# Antibody Fv variants against a Chloroflexota MoaD/ThiS family protein

The target was a MoaD/ThiS family protein from Chloroflexota, or possibly one domain of it. The site lay mainly across β-strands and adjoining loops, where hydrophobic and small polar residues sat among acidic ones.

Target sequence: MGTKANVATVHIPAHWRDLAGGRETIEVSGNTLQRVLEGIAREAPELGAILMDGSTLRGEVAIAIDSEVTENDPLQPVPEGAEIFLIPAIAGGS

Starting Fv: VH: QVQLVQSGAEVKKPGASVKVSCKASGYTSTSRSFNWMRQAPGQGLEWMGWISVYKGITKYADKFQGRVTFTLDTSISTAYMELSRLRSDDTAVYYCARRGKGTRAFAYWGQGTLVTVSS VL: DVVMTQSPLSLPVTLGQPASISCRSSQSVSLRSGITFLHWYLQKPGQSPQLLIYKVSNRYSGVPDRFSGSGSGTDFTLKISRVEAEDVGVYYCMQGVQFPRTFGQGTKLEIK

Folding the sequences together gives this model.
């Protein structure tokens, strides 16, 4: 029996929106953070390229899921309908 | 069980500012993000925006952009909403709220803070 | 912005009878997966709003089963199978698909 992947809304900070065709948000499928990152790379390859170092999230990027801090664990569950915020860690500071 | 307790009612003159607090308690591992709504007397609910403690992310409804500021003091689990250049039509009950897990719905609400703006 | 339109705005109901409230959105409130962020709240007299129904049809914890939600597309309905005195208040629908979050105008339910 197949399991349907969750769909999340990814909110893109203003200065990265040109890498996603000017969109403020994109919808991606994935039940874990790793799957969501792969979905971003498929939906917006240029955005994926600045978020990822190979198959892992770059250290200077942070992710919030439903307004909660994450540890950037690739197996971090992403619930259905989650709202995900992409954050330049350098811009956010300590 | 999450509880949101807001500061007390305020009376202000036009042109002043008001700062409403919302203290969260009861669950230490929950999100520290807050939503703010208001409700003018006899009127419906209006979403004003939200704040996440993570990297200072805020979103303000366009109507309030430039007059409202959300801040957060994580050391005491308290969110603040400051509305400036008050007008009589800012008279309302102001609510803080938090989302239920996985719903995008507001499952937890503060008791509300009446702000009256009169000359 | 997504405009949420409720009808009726005033709903006098005889105790024990059913009630039905309509909410229409100006555009889709669903993600492409079909998940729909349409929620219902009740604000009893003198109280803060409380969540009743989330994502169209899911009753929130503690909500009696006489409350049900349904709908699809842009048309949604809240039903109360048998109105009780404690159901008096103003009912609001809300969409969570995009910012700003937006509420319907409210439907005031009263016992006649």
């Amino acid at each position: 029996m197949g399991t349907k992947a969750n769909v999340a809304t990814v909110h893109i900070p203003a200065h990265w929106r040109d890498l996603a065709g000017g969109r403020e948000t994109i919808e991606v499928s994935g039940n874990t953070l790793q799957r969501v990152l792969e979905g971003i790379a498929r939906e917006a390859p240029e955005l994926g390229a600045i978020l990822m170092d190979g198959s892992t999230l770059r250290g200077e990027v942070a992710i919030a899921i439903d307004s909660e801090v994450t540890e950037n664990d690739p197996l971090q569950p992403v619930p259905e309908g989650a709202e995900i915020f992409l954050i330049p860690a350098i811009a956010g500071g300590s | 069980q999450v509880q949101l307790v807001q500061s007390g009612a305020e009376v202000k003159k036009p042109g002043a500012s008001v700062k409403v607090s919302c203290k969260a308690s009861g669950y230490t591992s929950t999100s520290r993000s807050f939503n703010w709504m208001r409700q003018a007397p006899g009127q419906g609910l209006e979403w004003m925006g939200w704040i996440s403690v993570y990297k200072g992310i805020t979103k303000y409804a366009d109507k309030f952009q430039g007059r409202v500021t959300f801040t957060l003091d994580t050391s005491i689990s308290t969110a603040y909403m400051e509305l400036s250049r008050l007008r009589s039509d800012d008279t309302a009950v102001y609510y803080c709220a938090r989302r239920g897990k996985g719903t995008r719905a507001f499952a937890y609400w503060g008791q509300g803070t009446l702000v009256t703006v009169s000359s | 912005d997504v405009v949420m339109t409720q009808s009726p705005l005033s709903l006098p109901v005889t105790l024990g009878q059913p009630a039905s409230i309509s909410c229409r959105s100006s555009q889709s409130v669903s993600l492409r997966s079909g998940i729909t962020f349409l929620h219902w709240y009740l604000q009893k007299p003198g109280q803060s709003p409380q969540l009743l129904i989330y994502k169209v049809s899911n009753r929130y914890s503690g909500v009696p089963d006489r409350f049900s939600g349904s709908g699809s597309g842009t048309d949604f309905t809240l039903k109360i199978s048998r109105v009780e005195a404690e159901d008096v208040g103003v009912y609001y629908c809300m969409q969570g698909v995009q910012f700003p979050r937006t509420f319907g105008q409210g439907t005031k339910l009263e016992i006649k």

All structures and outcomes described here were computed, and none was tested in the laboratory. Binder residues are labelled HC (heavy chain) or LC (light chain) and numbered sequentially along each chain, without an antibody numbering scheme. Each mutation was made on, and compared with, the current lead, meaning the best design up to that round. It was carried forward only if it ranked higher.

## Round 1: LC Ile35

Valine in place of LC Ile35, in CDR-L1, was predicted to be neutral, so the starting design remained the current lead. Isoleucine had rested against target Glu80, whereas the shorter valine met target Val7. Elsewhere, HC Tyr54 gained contact with target Ala64 and HC Ser31 left target Glu68. These exchanges apparently balanced out.

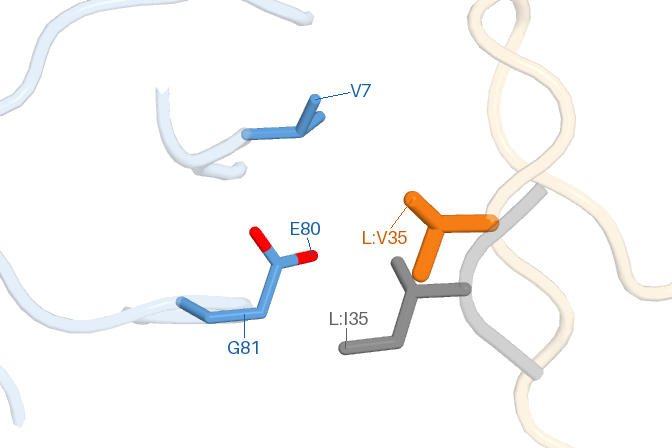
Valine (orange) in place of LC Ile35 (gray), with target Val7, Glu80 and Gly81 (blue). These views use one predicted model apiece and draw its polar contacts as dashes; the text counts only contacts that most of the models share.

## Round 2: LC Phe99

Tyrosine in place of LC Phe99, in CDR-L3, ranked about level with the current lead and was not kept. The ring still lay against target His11 and Glu83, and tyrosine added a hydrogen bond to Glu83. Target Glu68 traded its contact with HC Ser31 for HC Arg32 and HC Tyr54. The new bond may only have repaid the cost of removing water from the hydroxyl.

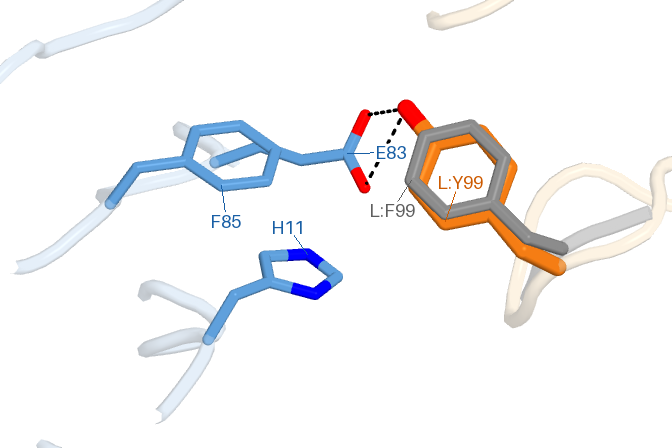
Tyrosine in place of LC Phe99, with target His11, Glu83 and Phe85.

## Round 3: HC Arg99

Phenylalanine in place of HC Arg99, in CDR-H3, was predicted to diminish binding greatly. Arginine had formed salt bridges with target Asp66 and Glu83, and the variant could not be placed reliably on the target. An uncharged ring probably left these carboxylates without a suitable partner.

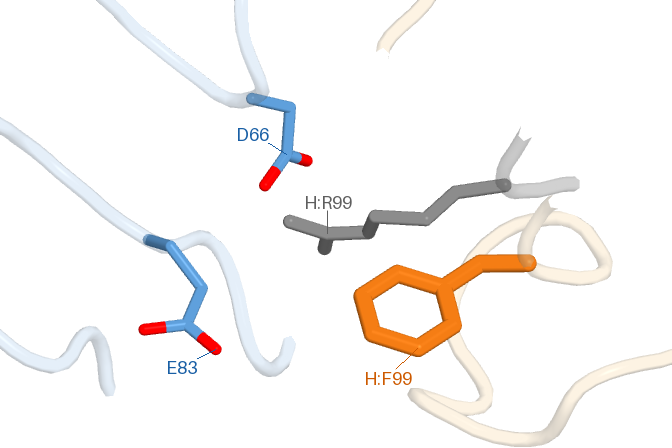
Phenylalanine in place of HC Arg99, with target Asp66 and Glu83.

## Round 4: HC Lys55

Glycine in place of HC Lys55, in CDR-H2, was computed to be unfavorable. Lysine had only grazed target Gly93, and the variant's position was uncertain, so the contacts did not explain the result. A more flexible loop, or less positive charge near an acidic target, may have contributed.

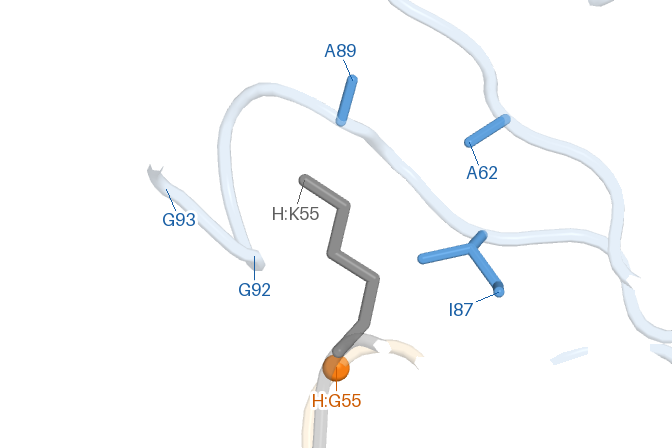
Glycine in place of HC Lys55, overlaid on the earlier pose, with target Ala62, Ile87, Ala89, Gly92 and Gly93.

## Round 5: LC Arg32

With histidine in place of LC Arg32, in CDR-L1, the Fv was expected to be a much weaker binder. Arginine had lain along target Glu27, sharing hydrogen bonds that involved both backbones, and had formed a salt bridge with target Glu43. No dependable arrangement emerged for histidine, which is shorter and mostly uncharged and presumably could not fill that role.

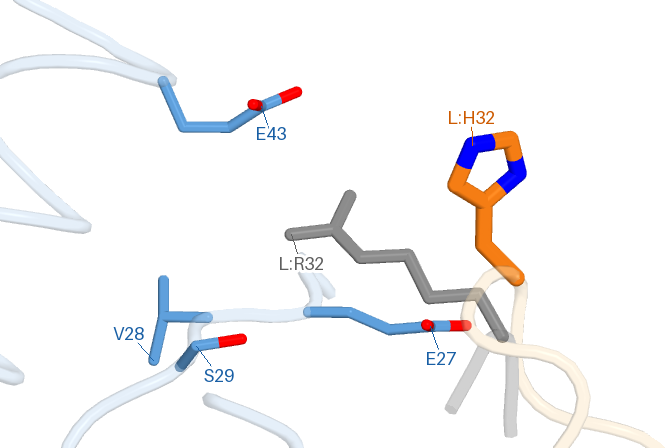
Histidine in place of LC Arg32, with target Glu27, Val28, Ser29 and Glu43.

## Round 6: HC Arg104

Phenylalanine in place of HC Arg104, in CDR-H3, was predicted to be strongly deleterious. Arginine had hydrogen-bonded to target Thr9 and the backbone of target Gly81, while lying against target Glu83 and pairing with its charge. The variant's interface was unresolved, but a phenyl ring could supply none of those polar interactions.

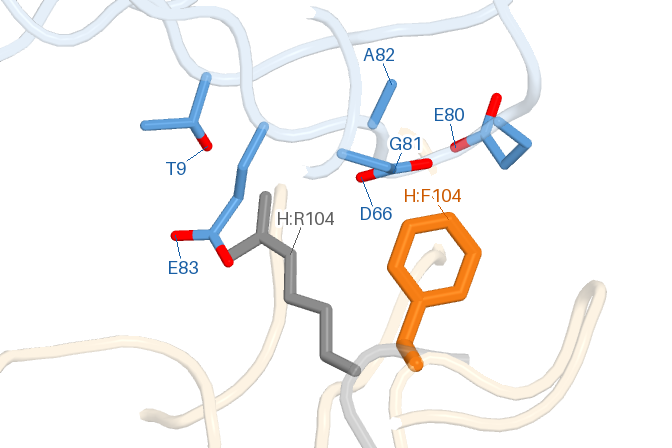
Phenylalanine in place of HC Arg104, overlaid on the earlier pose, with target Thr9, Gly81 and Glu83.

## Round 7: HC Arg104

Histidine in place of HC Arg104 ranked far lower than the current lead and gave no trustworthy complex. Although histidine can form hydrogen bonds, it probably lacked the reach and steady charge to link target Thr9, Gly81 and Glu83.

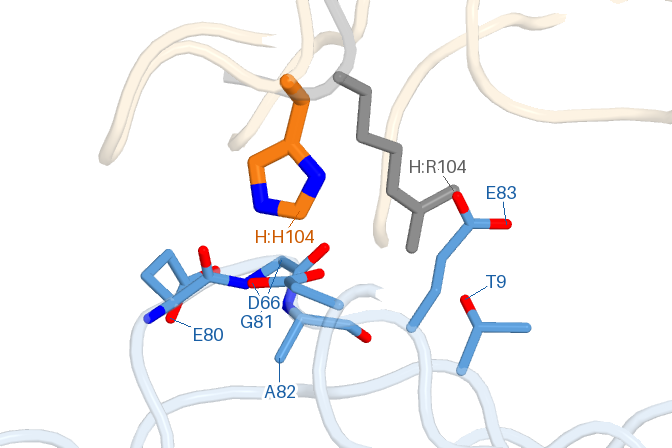
Histidine in place of HC Arg104, overlaid on the earlier pose, with target Thr9, Gly81 and Glu83.

## Round 8: LC Leu31

Asparagine in place of LC Leu31, in CDR-L1, was computed to be highly unfavorable. Leucine had nestled against target Val7 and Glu27, whereas the variant had no well-defined placement. Since asparagine is of similar size but polar, the loss of hydrophobic surface was a likely cause.

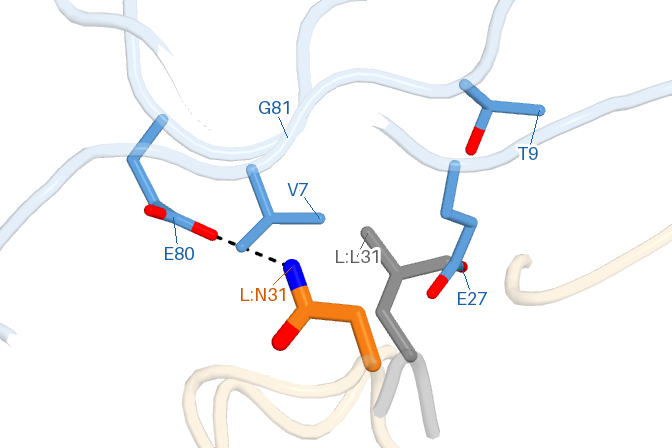
Asparagine in place of LC Leu31, with target Val7, Thr9 and Glu27.

## Round 9: HC Arg104

Leucine in place of HC Arg104 was predicted to diminish binding sharply. Its contacts could not be assigned with confidence. A purely aliphatic side chain offered nothing to replace the bonds to target Thr9, Gly81 and Glu83, suggesting that hydrophobic bulk was insufficient here.

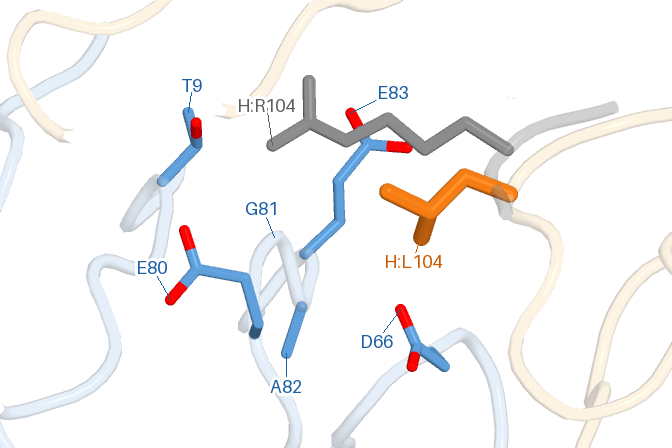
Leucine in place of HC Arg104, overlaid on the earlier pose, with target Thr9, Gly81 and Glu83.

## Round 10: HC Arg104

Glutamine in place of HC Arg104 was expected to give a far weaker binder, and its docking remained uncertain. Glutamine is flexible and donates hydrogen bonds, but is shorter and neutral. Polarity alone thus seemed unable to replace arginine's reach and its salt bridge with target Glu83.

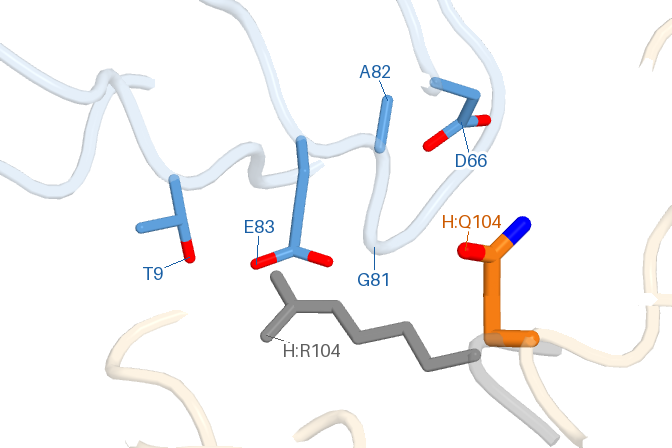
Glutamine in place of HC Arg104, overlaid on the earlier pose, with target Thr9, Gly81 and Glu83.

## Round 11: LC Leu31

Aspartate in place of LC Leu31 was predicted to be severely deleterious, with no reliable bound geometry. Like asparagine, it removed the nonpolar surface that had faced target Val7. Its negative charge may also have repelled target Glu27.

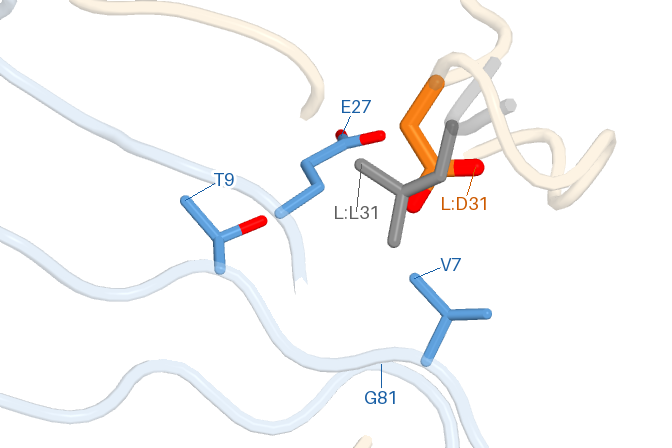
Aspartate in place of LC Leu31, with target Val7, Thr9 and Glu27.

## Round 12: HC Lys101

Leucine in place of HC Lys101, in CDR-H3, ranked much lower. Lysine had made no persistent target contact and the variant's placement was doubtful, so the contacts offered no explanation. Longer-range attraction to the acidic site, or an effect on loop shape, remained possible.

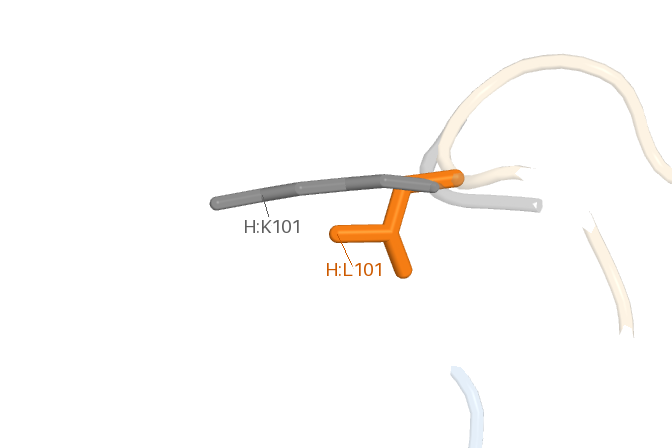
Leucine in place of HC Lys101, with no target residue near enough to be drawn.

## Round 13: LC Leu31

Tyrosine in place of LC Leu31 was computed to be very unfavorable and yielded no settled interface. The large ring may not have fitted where leucine met target Val7 and Glu27. Together with asparagine and aspartate, it suggested a need for both nonpolar character and moderate size.

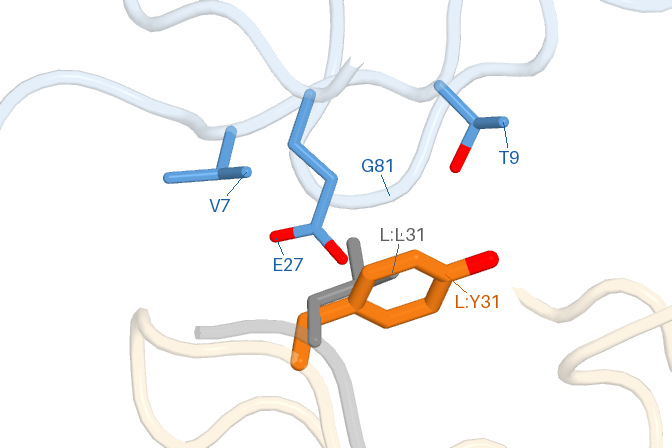
Tyrosine in place of LC Leu31, overlaid on the earlier pose, with target Val7, Thr9 and Glu27.

## Round 14: HC Arg104

Tyrosine in place of HC Arg104 was predicted to diminish binding, though less severely than the earlier replacements there. It too lacked the long, charged side chain that had engaged target Thr9, Gly81 and Glu83. The modelled complex was too uncertain to explain the milder penalty.

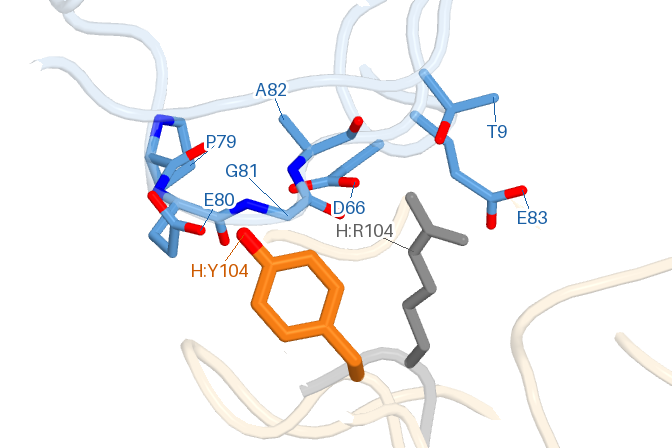
Tyrosine in place of HC Arg104, overlaid on the earlier pose, with target Thr9, Gly81 and Glu83.

## Round 15: HC Arg32

Lysine in place of HC Arg32, in CDR-H1, was predicted to be beneficial, and this variant replaced the starting design as the current lead. Arginine had held no steady contact, and lysine only brushed target Glu68. Meanwhile, LC Arg32 gained contact with target Val7 and HC Ser31 lost contact with target Glu68. These shifts did not clearly explain the gain, although a slimmer side chain of the same charge may have eased the fit.

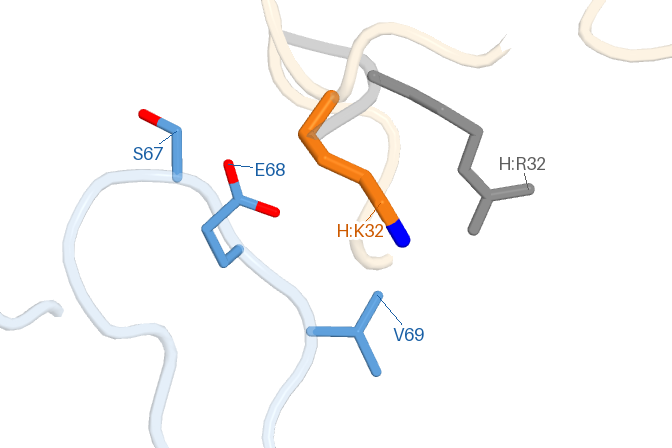
Lysine in place of HC Arg32, with target Ser67, Glu68 and Val69.

## Round 16: LC Phe37

Serine in place of LC Phe37, in CDR-L1, ranked far lower than the current lead and was dropped. The ring had covered target Gly81, and the variant could not be positioned with confidence. Glycine leaves its backbone open to a broad, flat partner, and serine was probably too small to reach it.

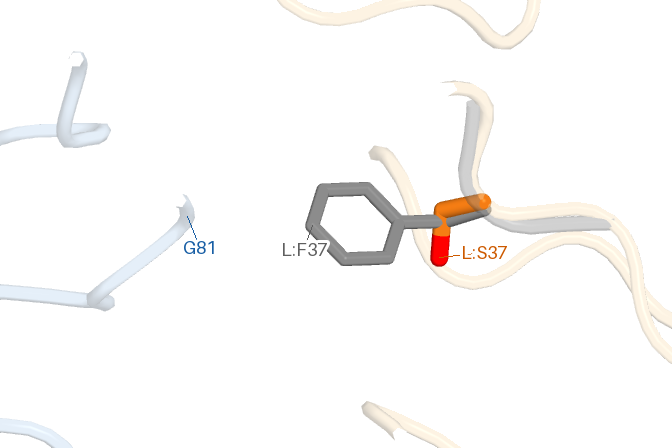
Serine in place of LC Phe37, overlaid on the earlier pose, with target Gly81.

## Round 17: HC Ser52

Methionine in place of HC Ser52, in CDR-H2, was predicted to boost binding greatly and joined HC Lys32 in the current lead. Serine had scarcely reached target Ser67, whereas methionine lay against target Ala64, Ser67 and Phe85. Target Ser67 also gained hydrogen bonds from HC Ser31 and HC Ser33, and contact with HC Lys32. The long, flexible, nonpolar side chain probably filled a gap over the strands and may have helped CDR-H1 settle against the adjacent loop.

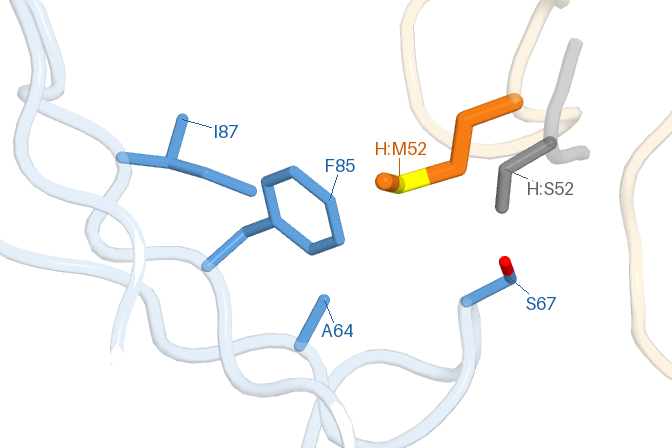
Methionine in place of HC Ser52, with target Ala64, Ser67, Phe85 and Ile87.

## Round 18: HC Ser33

Glutamate in place of HC Ser33, in CDR-H1, was computed to be favorable and was kept. Like serine, it hydrogen-bonded to target Ser67. That target residue lost its hydrogen bond with HC Ser31 and its contact with HC Lys32, and a salt bridge between HC Lys101 and target Glu68 in the preceding lead also disappeared. The contacts alone did not account for the gain, though a carboxylate may have been a better acceptor for the serine hydroxyl.

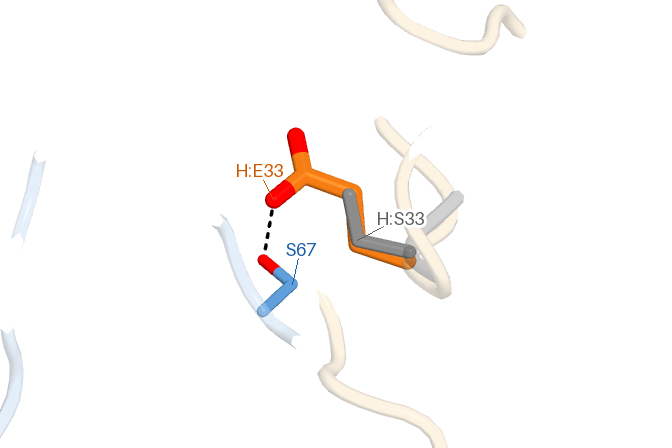
Glutamate in place of HC Ser33, with target Ser67.

## The final design

The best design overall carried lysine in place of HC Arg32, glutamate in place of HC Ser33 and methionine in place of HC Ser52, with the LC unchanged. It ranked far higher than the start, and its interface was predicted with confidence.

Final Fv: VH: QVQLVQSGAEVKKPGASVKVSCKASGYTSTSKEFNWMRQAPGQGLEWMGWIMVYKGITKYADKFQGRVTFTLDTSISTAYMELSRLRSDDTAVYYCARRGKGTRAFAYWGQGTLVTVSS VL: DVVMTQSPLSLPVTLGQPASISCRSSQSVSLRSGITFLHWYLQKPGQSPQLLIYKVSNRYSGVPDRFSGSGSGTDFTLKISRVEAEDVGVYYCMQGVQFPRTFGQGTKLEIK

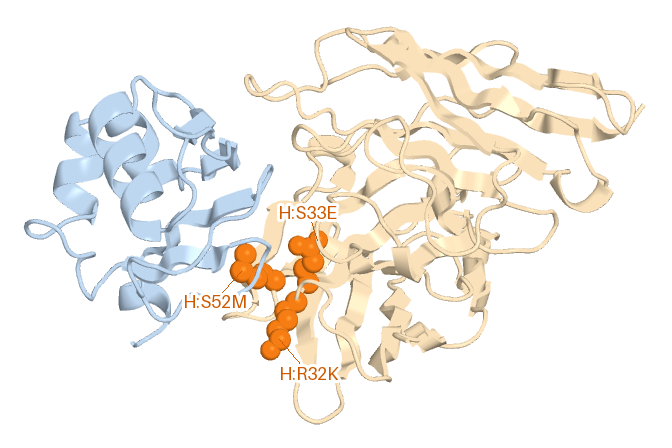
The final complex, with the target in pale blue, the binder in pale orange and the side chains that differ from the start as orange spheres.

## What the predictions favored

The predictions favored positive charge facing target Asp66 and Glu83. HC Arg99 paired with both, while HC Arg104 tied Glu83 to target Thr9 and Gly81 and outranked every replacement tried. LC Arg101, which was not varied, also paired with target Glu83. Arginine was likewise preferred to histidine at LC position 32, beside target Glu27.

Around these charges, the predictions favored well-fitted nonpolar side chains: LC Leu31 against target Val7, LC Phe37 over target Gly81, and HC Met52 reaching target Ala64 and Phe85. The unvaried HC Trp50, HC Tyr54 and HC Ile57 extended this cover across target Phe85 and Ile87. Beside target Ser67 and Glu68, HC Lys32 and the hydrogen-bonding HC Glu33 were preferred, while conservative mutations at LC positions 35 and 99 made little difference.

The predictions disfavored uncharged replacements for the contacting arginines, polar or bulky residues at LC position 31, and a small polar residue at LC position 37. They also argued against removing HC Lys55 or HC Lys101, even though these had little direct contact with the target when varied.